The target is a DUF5133 domain-containing protein from Streptomyces.

Target sequence: MLMANPATLRNLVKRYESLRSAHARLGTSESSRRLEDVSYTLCVTTGTRTVPDALAAAAARLGAVPSAGPLGTSAGPAEVQLTA

Starting binder sequence: SEAAYLAERVLNIFHQLFKIIIESFGDEYAPKLDEFARRMDEAKTPEEFLAVLKEIKDYFSELAAKNEDFKFIAEFTEDYVKELERLIAEEKS

Predicted structure:
């Protein structure tokens, strides 16, 4: 896997999502080509052969990066105690 | 043609990948990668583009021998070289 820094990888995923949304709305040859190009870039960057695998690899890499040490955001059962 | 279409897709992808490499690994890669980008842009035929792509393949293969982070991009580059060679050969038949 090309070990892109987390910010670069996050920006690439965001660009993929933006182009996917744009293509869903526009449905043009140009929007399709832009989506295809970023999809291949995402696959090469993550060392995968498909977009679903690329997104899973990116999520794993970005979720594994320490953002605030042990304080990181948690949505598990501990979050429920706030609603009481 | 299919060869020209593939060359254009590869051109766009490698411009993005070169930017990613420079942003992630540092400016030391910029002189070589910017030179390759310029030469890809100047290629006027699929055959000229293939010649540049083969040099890019050799460069990434050399990097991959020293740093595993480049192994997949080296493999991807080789795949594109083989596919473009195939398409060019088909168009000459």

All structures and effects on binding described here are computed predictions, not laboratory measurements.

The Ile20→Glu + Phe76→Leu variant's predicted engagement with the target fades sharply. In the starting binder, Ile20 on helix 1 rests against target Thr8 and Leu12, and Phe76 on helix 4 against target Val44. The candidate cannot be placed reliably on the target. Burying a charge and shrinking a hydrophobic side chain could both hurt, but their effects are not separated.

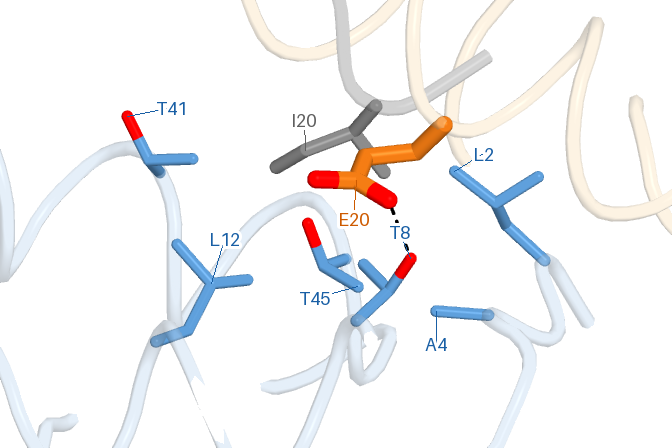
Ile20→Glu, with the old side chain in gray, the new one in orange and target residues, including Thr8 and Leu12, in blue. Dashes in these pictures mark polar contacts in a single prediction; only those that persist from model to model count as bonds in the text.

Carrying Phe25→Tyr, the binder is greatly improved in predicted binding, and this candidate becomes the parent sequence. The helix 1 ring still lies against target Leu2 and Met3 and adds a hydrogen bond to the Met3 backbone. The new hydroxyl plausibly anchors this target loop, outweighing a lost salt bridge between binder Asp79 and target Arg49.

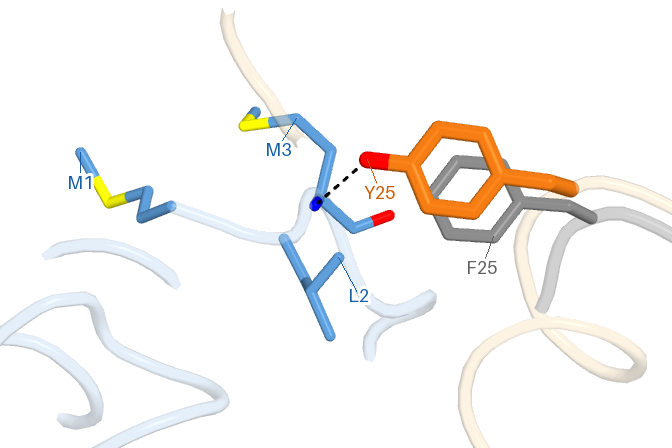
Phe25→Tyr beside target Met1, Leu2 and Met3.

Arg9→Val is predicted to be a large setback. In the parent sequence, Arg9 on helix 1 leans on target Arg33 and forms salt bridges with target Glu36 and Asp37. Valine only grazes Asp37, probably being too short and nonpolar for this acidic patch, and binder Ile13 loses its own contact with that residue.

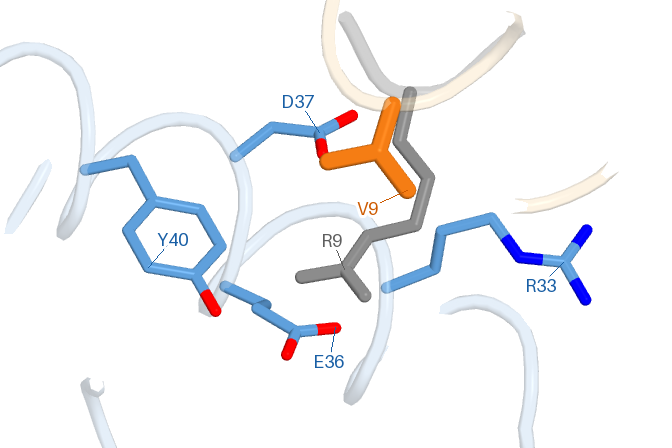
Arg9→Val beside target Arg33, Glu36 and Asp37.

The Arg9→His variant's engagement is expected to remain steady, and the parent sequence keeps arginine. Histidine gives up the salt bridges but sits against target Glu36, Asp37 and Tyr40 and hydrogen-bonds to Asp37, while binder Glu8 gains a salt bridge with target Arg33. These new polar contacts may make up for the old ones.

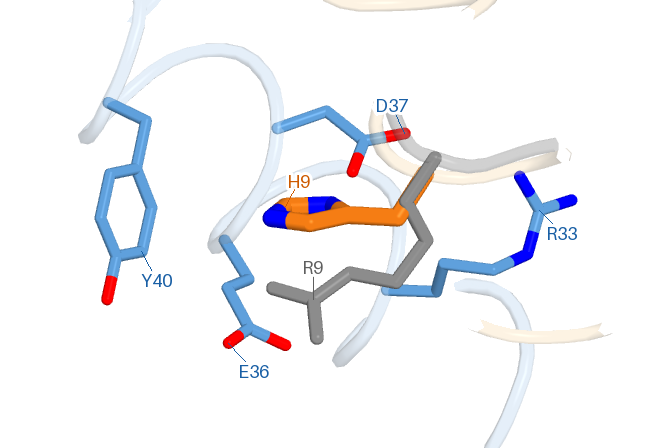
Arg9→His beside target Glu36, Asp37 and Tyr40.

With Glu2→Pro + Phe72→Asp, the binder is improved in modelled binding, and both substitutions are carried forward. Binder position 2 has no stable target contact in either form. On helix 4, Phe72 lies across target Val44, Gly47, Thr48 and Arg49, whereas Asp72 touches target Met1 and Gly47 and hydrogen-bonds to the Met1 backbone. Binder Asp69 gains a backbone-to-backbone hydrogen bond with target Leu2, which binder Tyr25 no longer touches, and binder Tyr80 meets target Tyr40. The new hold on the target's first residues may explain the gain, though neither substitution is tested alone.

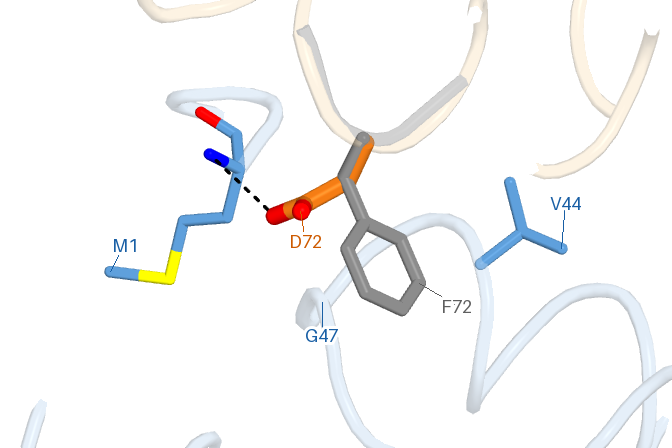
Phe72→Asp beside target Met1, Val44 and Gly47, with the old binder laid onto the new pose.

Ile20→Tyr is computed to be a major setback. Binder Ile20 nestles against target Thr8 in the parent sequence, while the tyrosine candidate finds no dependable binding arrangement. The site may lack room for a large ring with a polar tip.

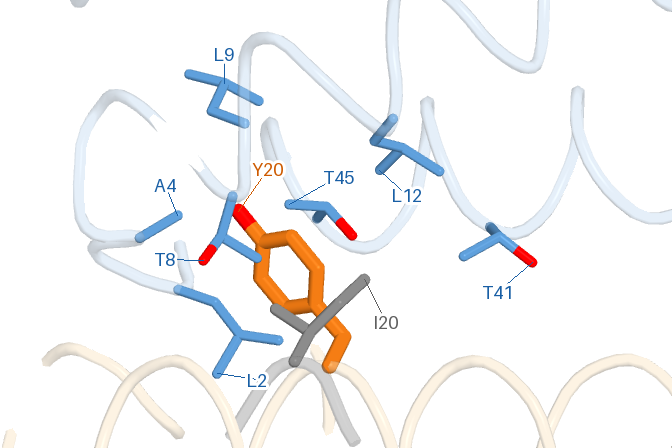
Ile20→Tyr among target Thr8, Leu9, Leu12 and Thr41.

The Arg9→Lys + Asp72→Ala variant's modelled engagement falls steeply. Binder Lys9 keeps the salt bridge to target Glu36 but loses the one to Asp37. Binder Ala72 gives up the hydrogen bond to target Met1 and only brushes Val44 and Gly47, and binder Tyr80 leaves target Tyr40. Polar links are lost on both helices, so either substitution could be responsible.

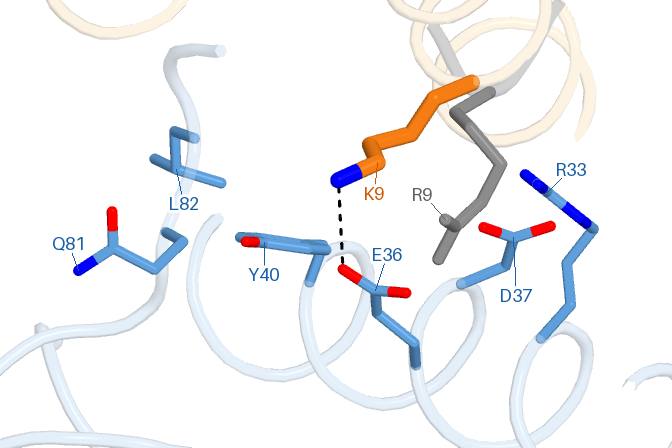
Arg9→Lys beside target Glu36, Asp37 and Tyr40.

Carrying Tyr25→Met, the binder is severely impaired in predicted binding. Methionine touches target Leu2 but loses tyrosine's packing and backbone hydrogen bond at target Met3. Since phenylalanine also does less well here, the hydroxyl appears to supply something that hydrophobic contact alone cannot.

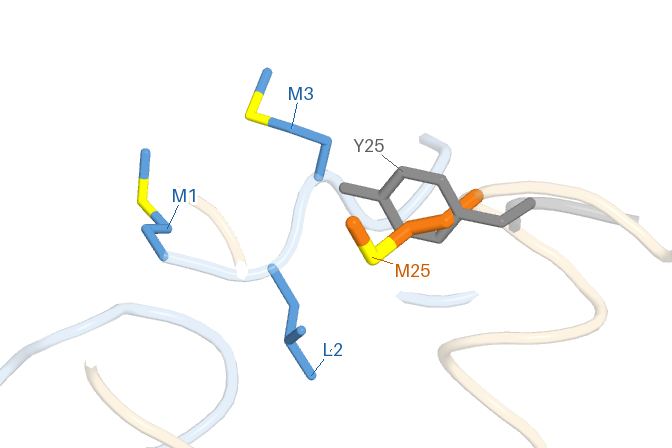
Tyr25→Met beside target Leu2 and Met3.

Asp72→Leu is expected to be a setback. Leucine stays against target Gly47 but drops the contact and hydrogen bond with target Met1. Binder Asp69 also loses its backbone bond to target Leu2. Binder Tyr25 regains contact with Leu2, apparently too little to compensate.

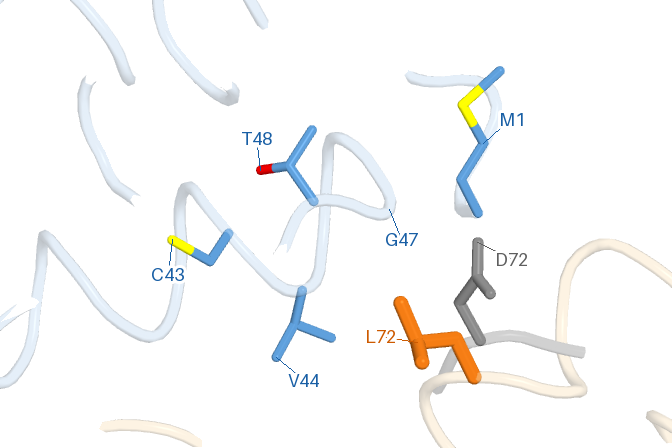
Asp72→Leu beside target Met1, Val44 and Gly47.

The Ser24→His variant's computed engagement fades badly. Ser24 on binder helix 1 fits against target Ala4 and hydrogen-bonds to the backbone of target Asn5. With histidine, the binder's placement becomes uncertain, perhaps because a ring cannot fit so close to the target's main chain.

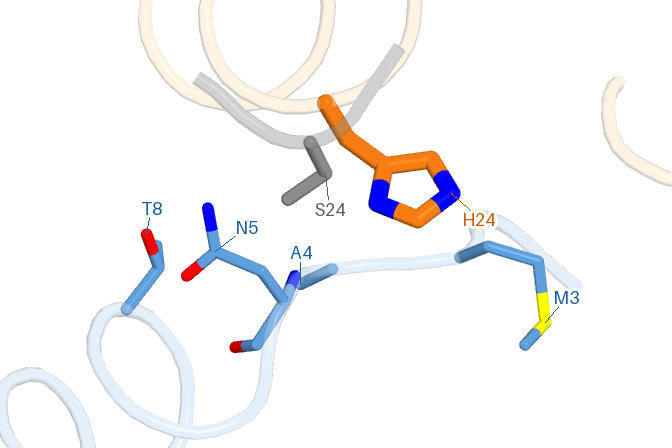
Ser24→His beside target Ala4, Asn5 and Thr8.

With Ile21→Lys, the binder is greatly impaired in modelled binding. Ile21 on helix 1 makes a hydrophobic contact with target Leu2, and no reliable complex emerges once it is replaced. A charged side chain is presumably a poor partner for that leucine.

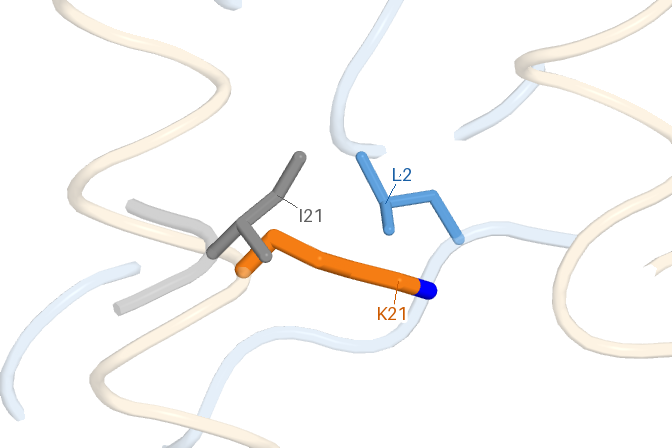
Ile21→Lys beside target Leu2.

Tyr80→Lys is predicted to be a large improvement and joins the parent sequence. Tyr80 on helix 4 rests on target Tyr40 and Leu82, whereas lysine only skims Tyr40. Binder Asn12 gains a hydrogen bond to target Asp37. However, binder Arg9 loses its salt bridge with target Glu36 and sits near the like charge of target Arg33, and binder Asp72 loses its packing against target Met1. These mixed changes do not explain so large a gain.

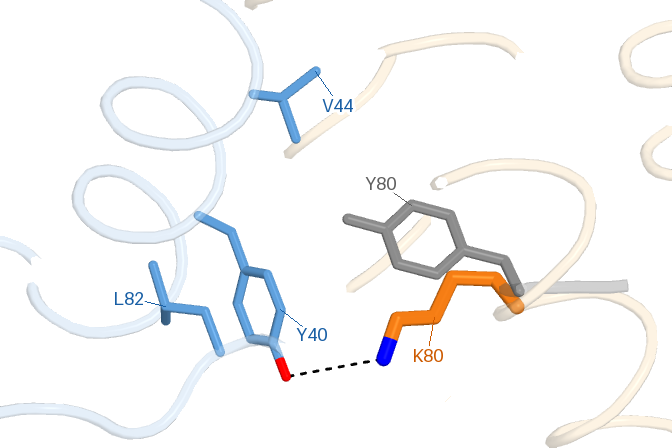
Tyr80→Lys beside target Tyr40, Val44 and Leu82.

The Lys80→Arg variant's predicted engagement holds steady, so lysine stays. Arginine makes no lasting target contact, and losing lysine's faint touch on target Tyr40 seems to cost nothing. This suggests that the advantage over tyrosine does not depend on a specific lysine contact.

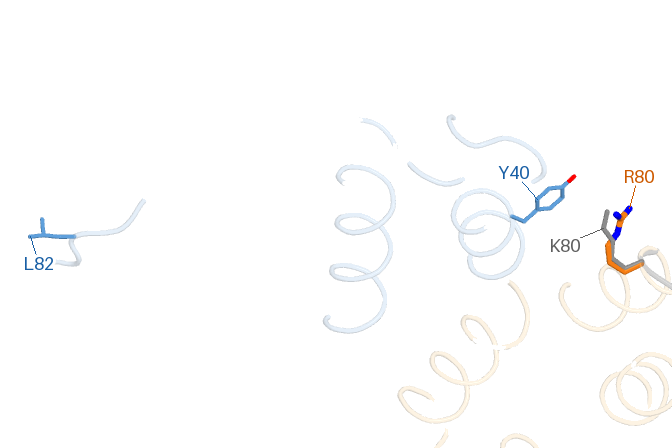
Lys80→Arg with target Tyr40 and Leu82.

Carrying Asp72→Trp, the binder is impaired in computed binding relative to the parent sequence. Tryptophan spreads over target Val44, Gly47 and Arg49, much as the original phenylalanine does, but lacks the hydrogen bond to target Met1. That bond seems to be worth more here than broad aromatic contact.

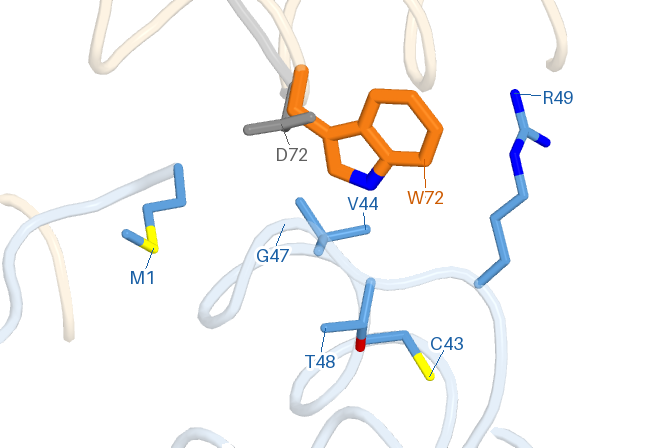
Asp72→Trp beside target Met1, Val44, Gly47 and Arg49.

Ile13→Leu is modelled as a large setback. Ile13 on helix 1 lies against target Asp37 and Tyr40, while leucine shifts to Tyr40 and Thr41. Binder Asn12 loses its hydrogen bond to target Asp37, and binder Ile20 its contact with target Leu12, although binder Arg9 and Asp72 recover their salt bridge to target Glu36 and packing with target Met1, respectively. Moving the side chain's branch point may be enough to change how the helix sits.

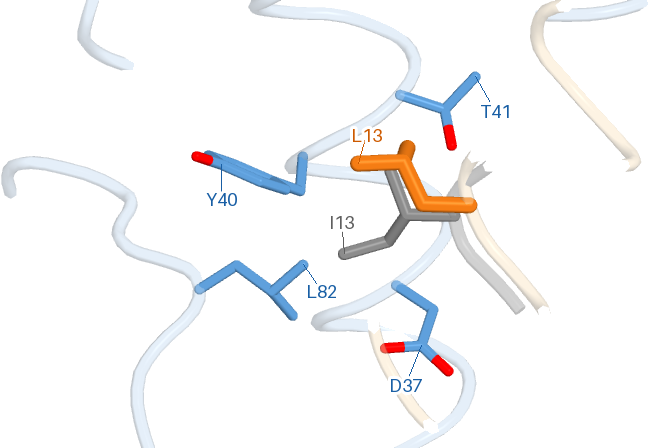
Ile13→Leu beside target Asp37, Tyr40 and Thr41.

The Asn12→Phe + Asp72→Leu variant's engagement is expected to fade sharply. Phe12 on binder helix 1 touches target Asp37 without asparagine's hydrogen bond, and binder Leu72 again loses the bond to target Met1. Binder Arg9 regains its salt bridge with target Glu36. Asp72→Leu alone costs less in an earlier parent sequence, which hints that a nonpolar ring beside the acidic Asp37 adds to the harm.

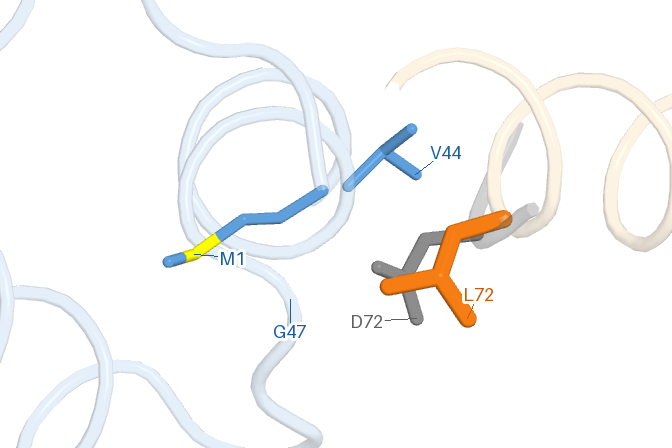
Asp72→Leu with target Met1, Val44 and Gly47.

With Gln16→Met + Asp34→Asn, the binder is essentially unchanged in predicted binding, and neither substitution is kept. Gln16 on helix 1 hydrogen-bonds to target Arg15 and Thr41, while methionine lies along target Arg15, Asp37, Val38 and Thr41. Wider packing may offset the lost bonds. Binder position 34, on helix 2, has no persistent target contact before or after.

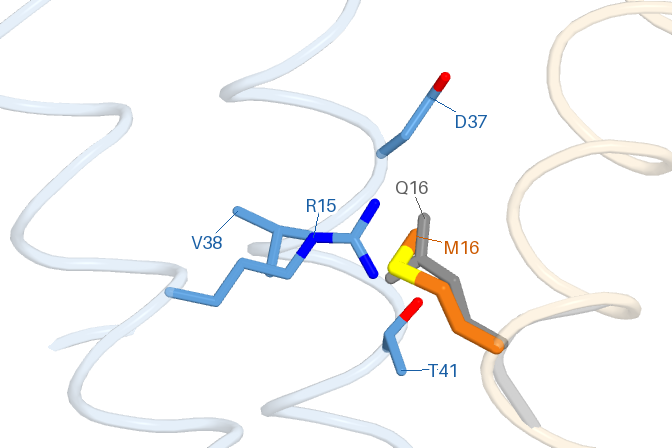
Gln16→Met among target Arg15, Asp37, Val38 and Thr41.

Gln16→Asn is predicted to be a wash, and glutamine stays. The shorter amide keeps the contact and hydrogen bond with target Thr41 but loses the bond to target Arg15, which therefore appears dispensable.

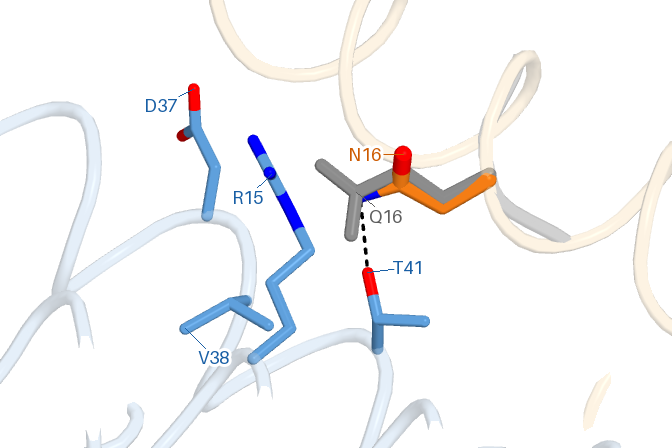
Gln16→Asn beside target Arg15 and Thr41.

The best design overall carries Glu2→Pro + Phe25→Tyr + Phe72→Asp + Tyr80→Lys. It is predicted to bind far better than the starting binder, with a confidently modelled interface.

Final binder sequence: SPAAYLAERVLNIFHQLFKIIIESYGDEYAPKLDEFARRMDEAKTPEEFLAVLKEIKDYFSELAAKNEDFKDIAEFTEDKVKELERLIAEEKS

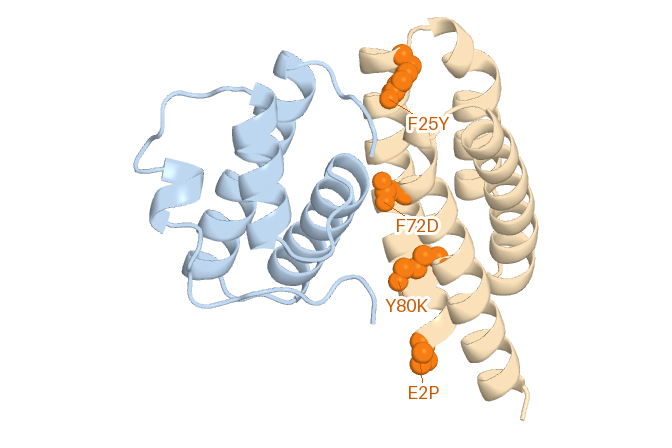
The whole final complex, with the target in pale blue, the binder in pale orange and side chains that differ from the start as orange spheres.

The predictions favor a binder that hydrogen-bonds to the backbone of the target's N-terminal loop, through binder Asp72 to target Met1, Tyr25 to target Met3 and a small Ser24 to target Asn5. They also favor hydrophobic side chains of the appropriate shape along helix 1: Ile13 against target Asp37 and Tyr40, Ile20 against target Thr8 and Leu12, and Ile21 against target Leu2. Binder Leu17, Ile73 and Phe76 cover target Val44, though none is varied alone. Facing target Asp37, the preferred binder residues are polar, with arginine or histidine at 9 and probably asparagine at 12. Binder position 16 tolerates glutamine, asparagine and apparently methionine, and position 80 does better with lysine or arginine than with tyrosine.

In the binder, the predictions argue against valine at 9, leucine at 13, bulky rings at 20 or 24, lysine at 21 and possibly a charge at 20. They also disfavor giving up the hydrogen bonds at 25 and 72 for hydrophobic contact alone.